Mutating a minibinder against a Vibrionaceae GNAT acetyltransferase

The target, a GNAT family acetyltransferase from Vibrionaceae: MCTLELAMSSDFDDYLCLKSEPSNIYWSGFSSAPEREKLKQHFLAALNNKTRDVYLLKESEKVIGYLYIDYLLEGNTAELAYGISELQAGRGLAKLMIGFALEKIPSDIDIQIAWIAESNIPSIKTIEALGFNNTADVEYRDLAQFTSKVKFTKFTRNNKN

The starting design, an 86-residue minibinder: GEFTIIIDLGDREEDVRVYIYSDEPIASERLEAALLRFGRRVRRTGDFNEEDAEYLKRLIALYVGDVEFEDIRLEGDRIIARLRRR

This is the structural model for those sequences.
Amino acid sequence: MCTLELAMSSDFDDYLCLKSEPSNIYWSGFSSAPEREKLKQHFLAALNNKTRDVYLLKESEKVIGYLYIDYLLEGNTAELAYGISELQAGRGLAKLMIGFALEKIPSDIDIQIAWIAESNIPSIKTIEALGFNNTADVEYRDLAQFTSKVKFTKFTRNNKN
Amino acid sequence: GEFTIIIDLGDREEDVRVYIYSDEPIASERLEAALLRFGRRVRRTGDFNEEDAEYLKRLIALYVGDVEFEDIRLEGDRIIARLRRR
């Protein structure tokens, strides 16, 4: 049984392992595994950020995924970003995790969004299955392991108020 | 109109309470939910700094509209905002 739990500072070592997996390095835009002390600084800052919730997906106390919810005043929006452990691929865990997160979003929020790279087909399929729709809004981002800018598309879902 | 908003942080996140005192009627359900969310985050982090106060002003204005803030401060475990709506 998986649970989605708010991260605590004591979760950092597990979080580091997760963020150091190749797929998470790749889509987070890192050139290599994150440096421990720098990532710790960012993790602790995220835990103290009053407009961001940091969640960990846990199965039998093992951290197998992460998910951020950023609350944006513009558009009264909750923005999701997430990753699942490569070792857990093919189990439908991203859909499960995001589903849990959607139920935690408060009633004062109007819209959920996610920015997904157009080449990240598994992620796109996952969020479309959860009722997100492509908006045609695009951003081009520099990710360290890419030689040219990567096209990201915004997906949106109306919150259940 | 004049508003006093109190976010009582309590001991834990689930103990946070929101009180809105106003001399005019307002549709407050969404504002109360937003203030409750904000208060729970303040309880979780344990601090309320100038950046948080500026965020709170913008959050309130999102629901109340054009307002002028007379006072916003933390007293003990209570965040108190006094404002006037134009």

The site on the target spans a stretch from Ala46 to Asp53, a patch from Tyr71 to Asn76, and an acidic loop from Pro106 to Asp110, with Leu6 nearby. The binder meets it with its first two helices and the loop between them. All structures and effects described here come from computation, and none from experiment.

1. Q: How does the pair D52Q and R58I look for binding? A: Poor; predicted binding deteriorates, and the model cannot place the variant reliably. In the binder's second helix, Asp52 forms a salt bridge with target Lys50, and Arg58 rests on target Leu73. Neutral glutamine cannot supply that charge pairing, which may explain the loss, though either mutation could be responsible. The starting sequence remains the working design.

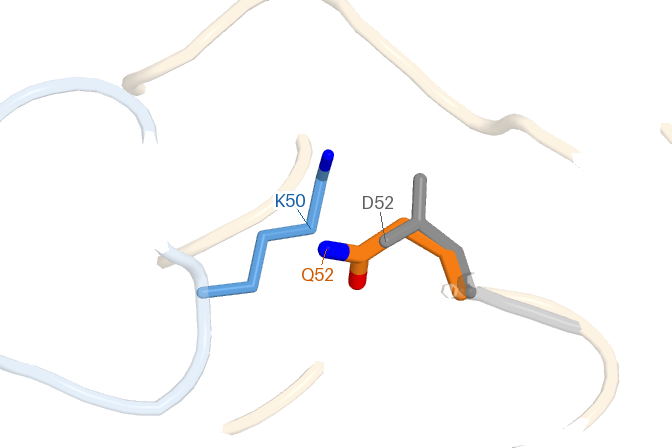
D52Q beside target Lys50, overlaid on the earlier pose, with the old side chain gray, the new one orange and target residues blue. The close-ups each come from a single predicted structure, whose polar contacts are dashed; the description keeps to bonds found in a majority of the models.

2. Q: Good or bad for binding: A33L with R41K? A: Good, by prediction, and both are carried forward. In the first helix, Leu33 lies against target Asp108 as alanine did. Lys41 keeps arginine's salt bridge to target Asp53 and its packing on Lys50, but leaves Tyr71 and moves its backbone hydrogen bond from target Lys50 to Arg52. Binder Ala34 and Tyr63 lose contacts with target Asp108, so the contacts alone do not explain the gain.

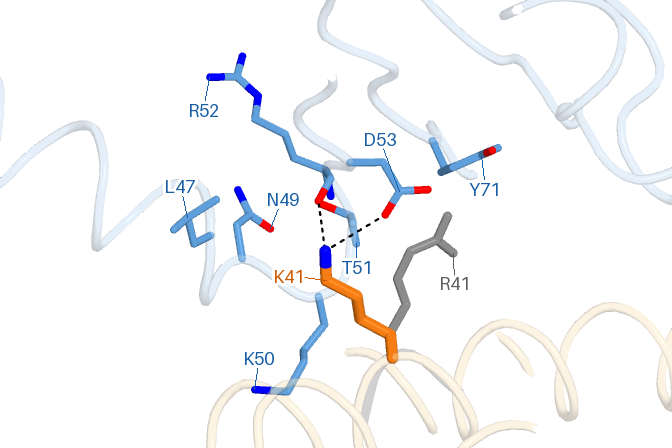
R41K among target Lys50, Arg52, Asp53 and Tyr71.

3. Q: In the model, do D47N and L62Y tighten or loosen the complex? A: They tighten the modelled complex greatly, and both enter the working design. In the binder's loop, Asn47 trades aspartate's salt bridge for hydrogen bonds to target Asn48 and Lys50. In the second helix, Leu62 only grazes target Leu73 and Asn76, whereas Tyr62 packs on both and hydrogen-bonds to Asn76 and the Leu73 backbone. A ring tipped with a hydroxyl seems well suited to this partly greasy, partly polar patch, although the credit cannot be divided. Binder Phe38 also gains contact with target Lys50, while Thr45 loses its hydrogen bond there, and binder Arg58 and Leu59 ease away from target Leu73.

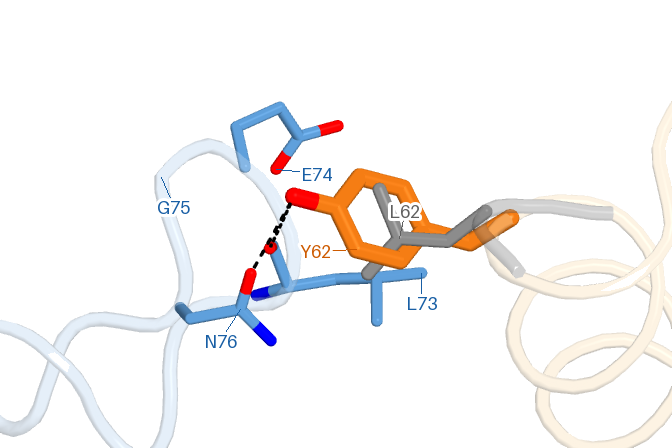
L62Y beside target Leu73, Glu74, Gly75 and Asn76.

4. Q: Does binding rise after R37K and Y62F? A: No, predicted binding falls steeply, and no dependable pose emerges. Binder Arg37, in the first helix, lies across target Tyr71 and Pro106 while pairing with Asp108. Lysine keeps the charge but lacks the flat guanidinium group, and Phe62 lacks tyrosine's hydrogen-bonding hydroxyl. Both mutations look conservative, yet each removes chemistry the interface may depend on.

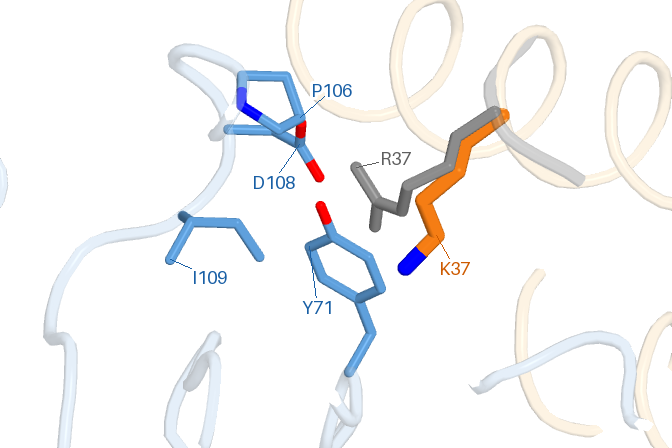
R37K near target Tyr71, Pro106 and Asp108, overlaid on the earlier pose.

5. Q: Are R30K and D52K likely to strengthen binding? A: No, they are predicted to weaken it severely, leaving the binder's placement uncertain. Arg30, in the first helix, forms a salt bridge with target Asp110 and hydrogen-bonds to the Asp108 backbone, a double job that lysine may do less well. D52K puts a positive charge where the binder engages target Lys50, plausibly turning attraction into repulsion.

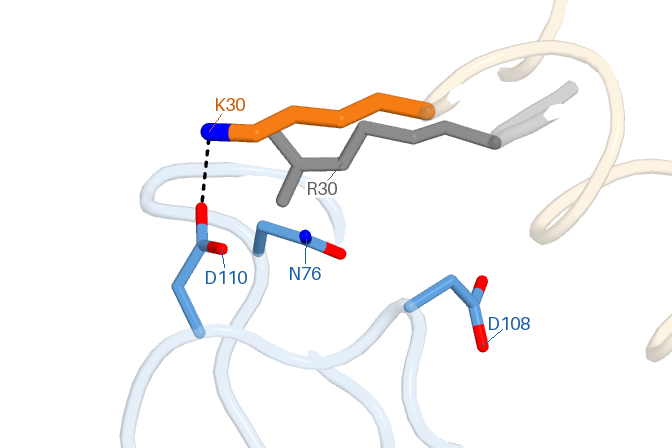
R30K near target Asn76, Asp108 and Asp110.

6. Q: What do E13Q and R58F do to the interaction with the target? A: They loosen the predicted interaction considerably. Binder position 13, in a loop, makes no lasting target contact with either residue. Phe58 packs on target Leu73, which Arg58 only brushes, but the binder shifts. Its Arg30 and Tyr62 lose hydrogen bonds to the target's Asp108 backbone and Asn76 respectively, and its Thr45 leaves target Asn48. The new hydrophobic contact may come at the expense of the wider fit.

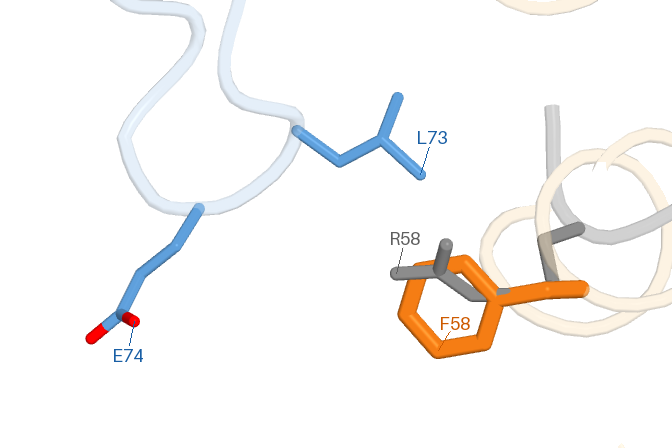
R58F beside target Leu73 and Glu74.

7. Q: How do A34Y and K41L look for binding? A: Very poor; predicted binding deteriorates sharply, with no trustworthy pose. In the working design, binder Lys41 pairs with target Asp53 and donates hydrogen bonds to the backbone of Asn49 and Arg52. A leucine side chain can do neither. Tyr34 also adds bulk to the first helix where alanine just reaches target Asp108, so crowding could contribute.

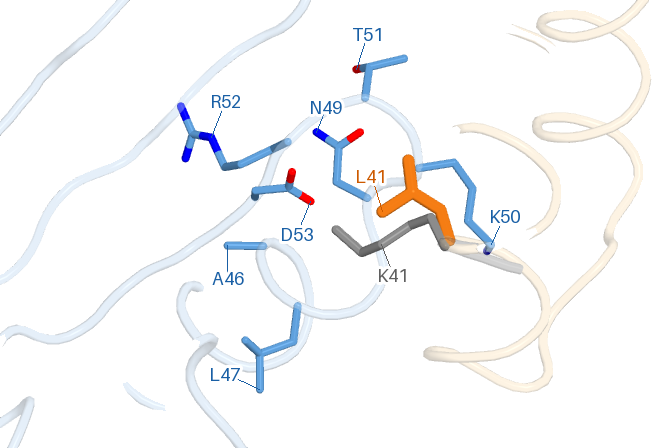
K41L near target Asn49, Lys50, Arg52 and Asp53, overlaid on the earlier pose.

8. Q: Good or bad for binding: K41S with R58Y? A: Very bad in the prediction, which finds no convincing arrangement for the complex. Serine is polar, but it is uncharged and probably too short to reach target Asp53 and the backbone groups that binder Lys41 contacts. Tyr58 meanwhile puts a large ring beside target Leu73, where arginine contributes little contact.

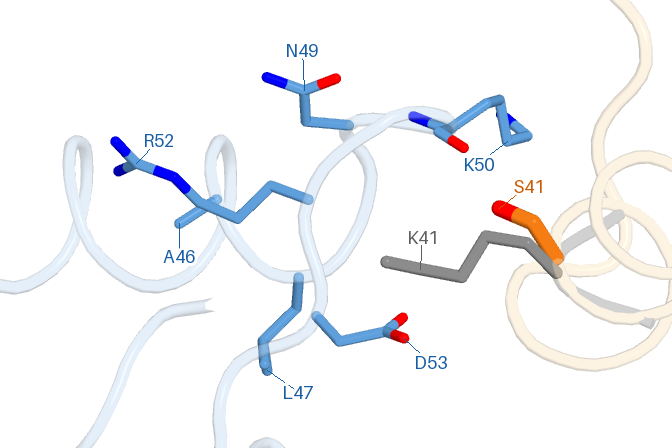
K41S near target Asn49, Lys50, Arg52 and Asp53, overlaid on the earlier pose.

9. Q: In the model, do K41L and L59Q tighten or loosen the complex? A: They loosen the modelled complex so much that its pose is unresolved. Leu59, in the second helix, has only marginal contact with target Leu73, so the loss of Lys41's salt bridge and hydrogen bonds is the stronger suspect. Three different partner mutations now accompany an uncharged residue 41 with the same result.

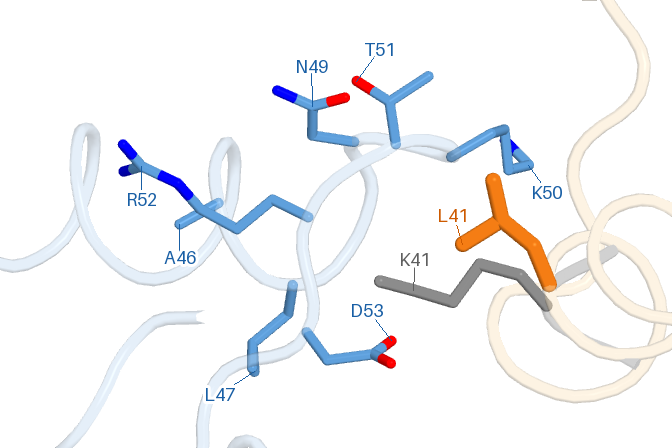
K41L with target Lys50, Asp53 and their neighbours, overlaid on the earlier pose.

10. Q: Does binding rise after Y55I and R58A? A: Yes, predicted binding rises, and both join the working design. In the second helix, Ile55 packs on target Thr51 as tyrosine did, and Ala58, like arginine, scarcely reaches target Leu73. The gains appear elsewhere: binder Arg30 packs on target Asp108, Lys41 adds a hydrogen bond to the target's Leu47 backbone, and Thr45 recovers its bond to target Lys50. Smaller side chains here may let the first helix settle more closely.

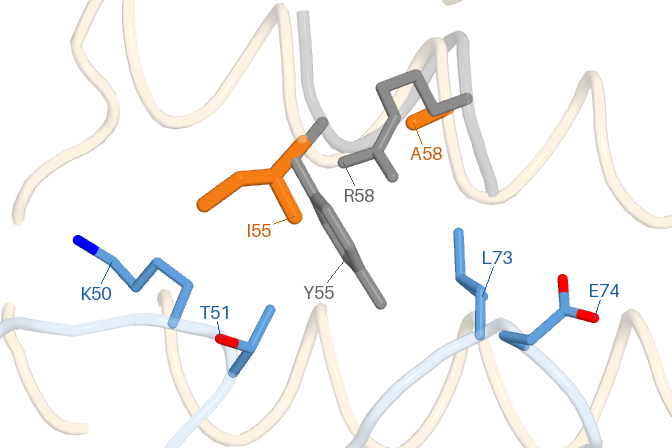
Y55I and R58A near target Lys50, Thr51, Leu73 and Glu74.

11. Q: Are F38Y and D52L likely to strengthen binding? A: No, a large weakening is predicted, and the pose becomes unreliable. Binder Phe38, in the first helix, and Asp52 both press against target Lys50. Leucine removes the charge that pairs with this lysine, while tyrosine adds a hydroxyl that may not fit beside it.

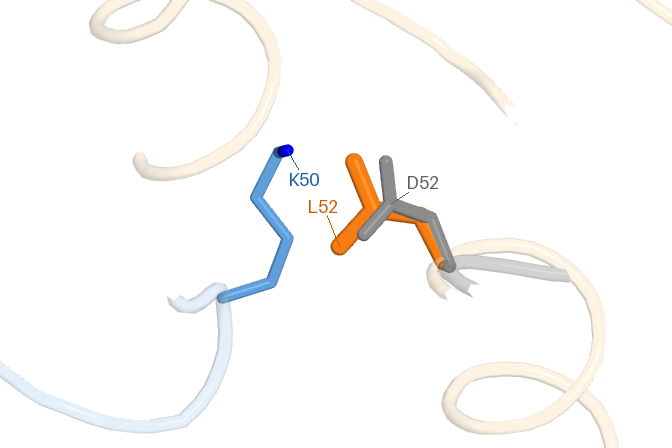
D52L beside target Lys50, overlaid on the earlier pose.

12. Q: What do R30K and T45Y do to the interaction with the target? A: They loosen it drastically in the model, which settles on no clear pose. Binder Thr45, late in the first helix, fits against target Asn48 and Lys50 and hydrogen-bonds to the latter; tyrosine is probably too large for that role. R30K again removes the guanidinium serving target Asp108 and Asp110, though its own effect is not isolated.

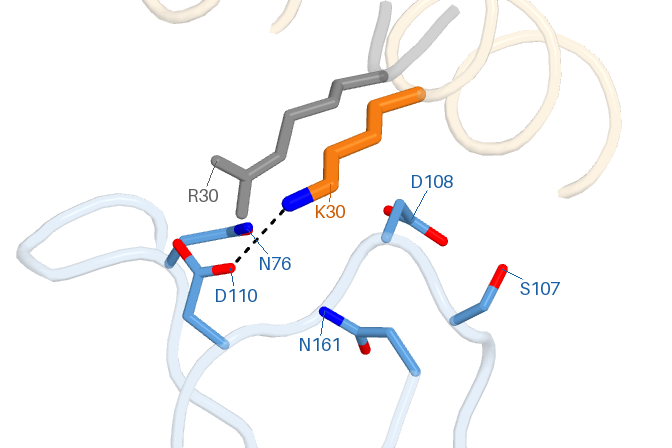
R30K near target Asn76, Ser107, Asp108 and Asp110.

13. Q: How do A34V and Y62L look for binding? A: Very poor; predicted binding deteriorates markedly. Binder Leu62 still packs on target Leu73, but loses tyrosine's packing on Asn76 and both hydrogen bonds. Val34 grazes target Gly75 instead of Asp108. Binder Leu59 and Tyr63 gain contacts with target Leu73 and the Glu74 backbone, while binder Arg30, Arg37 and Ile55 lose packing on target Asp108, Pro106 and Thr51. This suggests that Tyr62 helps hold the whole interface in register, although Val34 may share the blame.

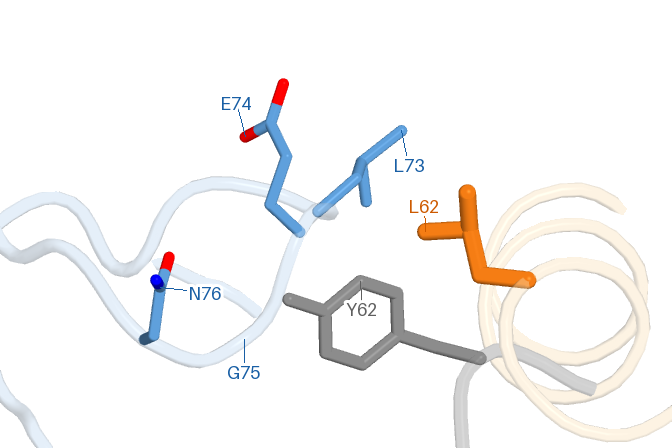
Y62L beside target Leu73, Glu74, Gly75 and Asn76.

14. Q: Good or bad for binding: T45N with N47Q? A: Very bad, as computed, with no secure placement of the binder. Its Thr45 and Asn47 both engage target Asn48 and Lys50. The replacements remain polar but reach farther, suggesting that the hydrogen bonds here depend on side-chain length and shape.

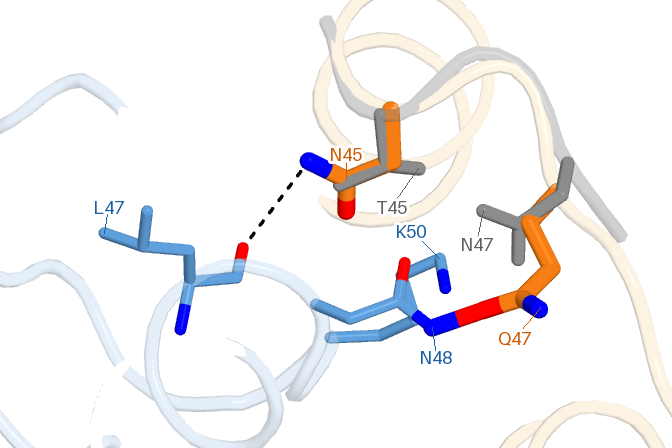
T45N and N47Q near target Leu47, Asn48 and Lys50.

15. Q: In the model, do F38L and D52F tighten or loosen the complex? A: They loosen the modelled complex severely, and its pose is in doubt. Leu38 offers target Lys50 less surface than phenylalanine, and Phe52 cannot form the salt bridge. Moving the ring from one binder position to the other apparently does not make up for the missing charge.

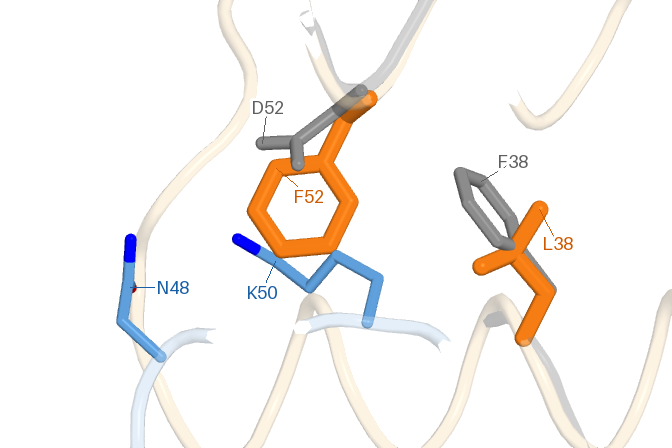
D52F and F38L near target Asn48 and Lys50, overlaid on the earlier pose.

The best design is variant 10, carrying A33L, R41K, D47N, Y55I, R58A and L62Y. It has a confidently modelled interface and is predicted to bind far better than the start.

Its sequence: GEFTIIIDLGDREEDVRVYIYSDEPIASERLELALLRFGRKVRRTGNFNEEDAEILKALIAYYVGDVEFEDIRLEGDRIIARLRRR

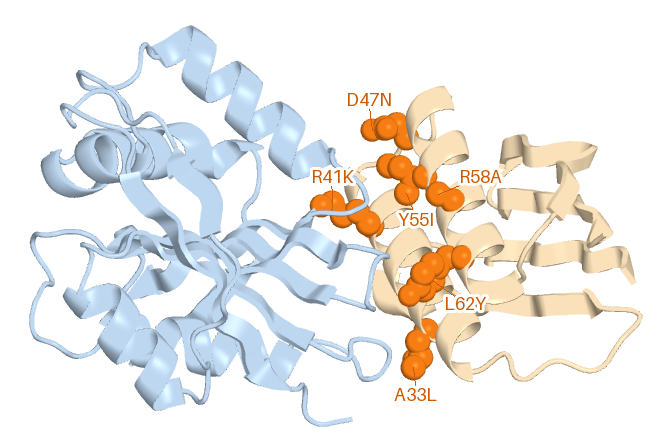
The final complex, with the target pale blue, the binder pale orange and side chains that differ from the start as orange spheres.

What does this target want from a binder? Because the mutations come in pairs, preferences at single positions remain inferences. The predictions favor surrounding target Lys50 with a negative charge at binder position 52, compact hydrogen-bonding residues at 45 and 47 (threonine and asparagine), and hydrophobic packing from Phe38 and Val42. They favor a long, positive side chain at binder position 41, here lysine, to reach target Asp53 and the nearby backbone. Binder Arg30 and Arg37 suit the acidic loop around target Asp108 and Asp110, with Leu33 packing alongside. In the second helix, the predictions favor Tyr62 against target Leu73 and Asn76, supported by Tyr63's hydrogen bond to Asn76, and the less bulky Ile55 and Ala58.

They disfavor variants that remove the charge at binder position 41 or 52, swap Arg30 or Arg37 for lysine, take the hydroxyl from 62, enlarge 34, 45 or 47, or put an aromatic ring at 58.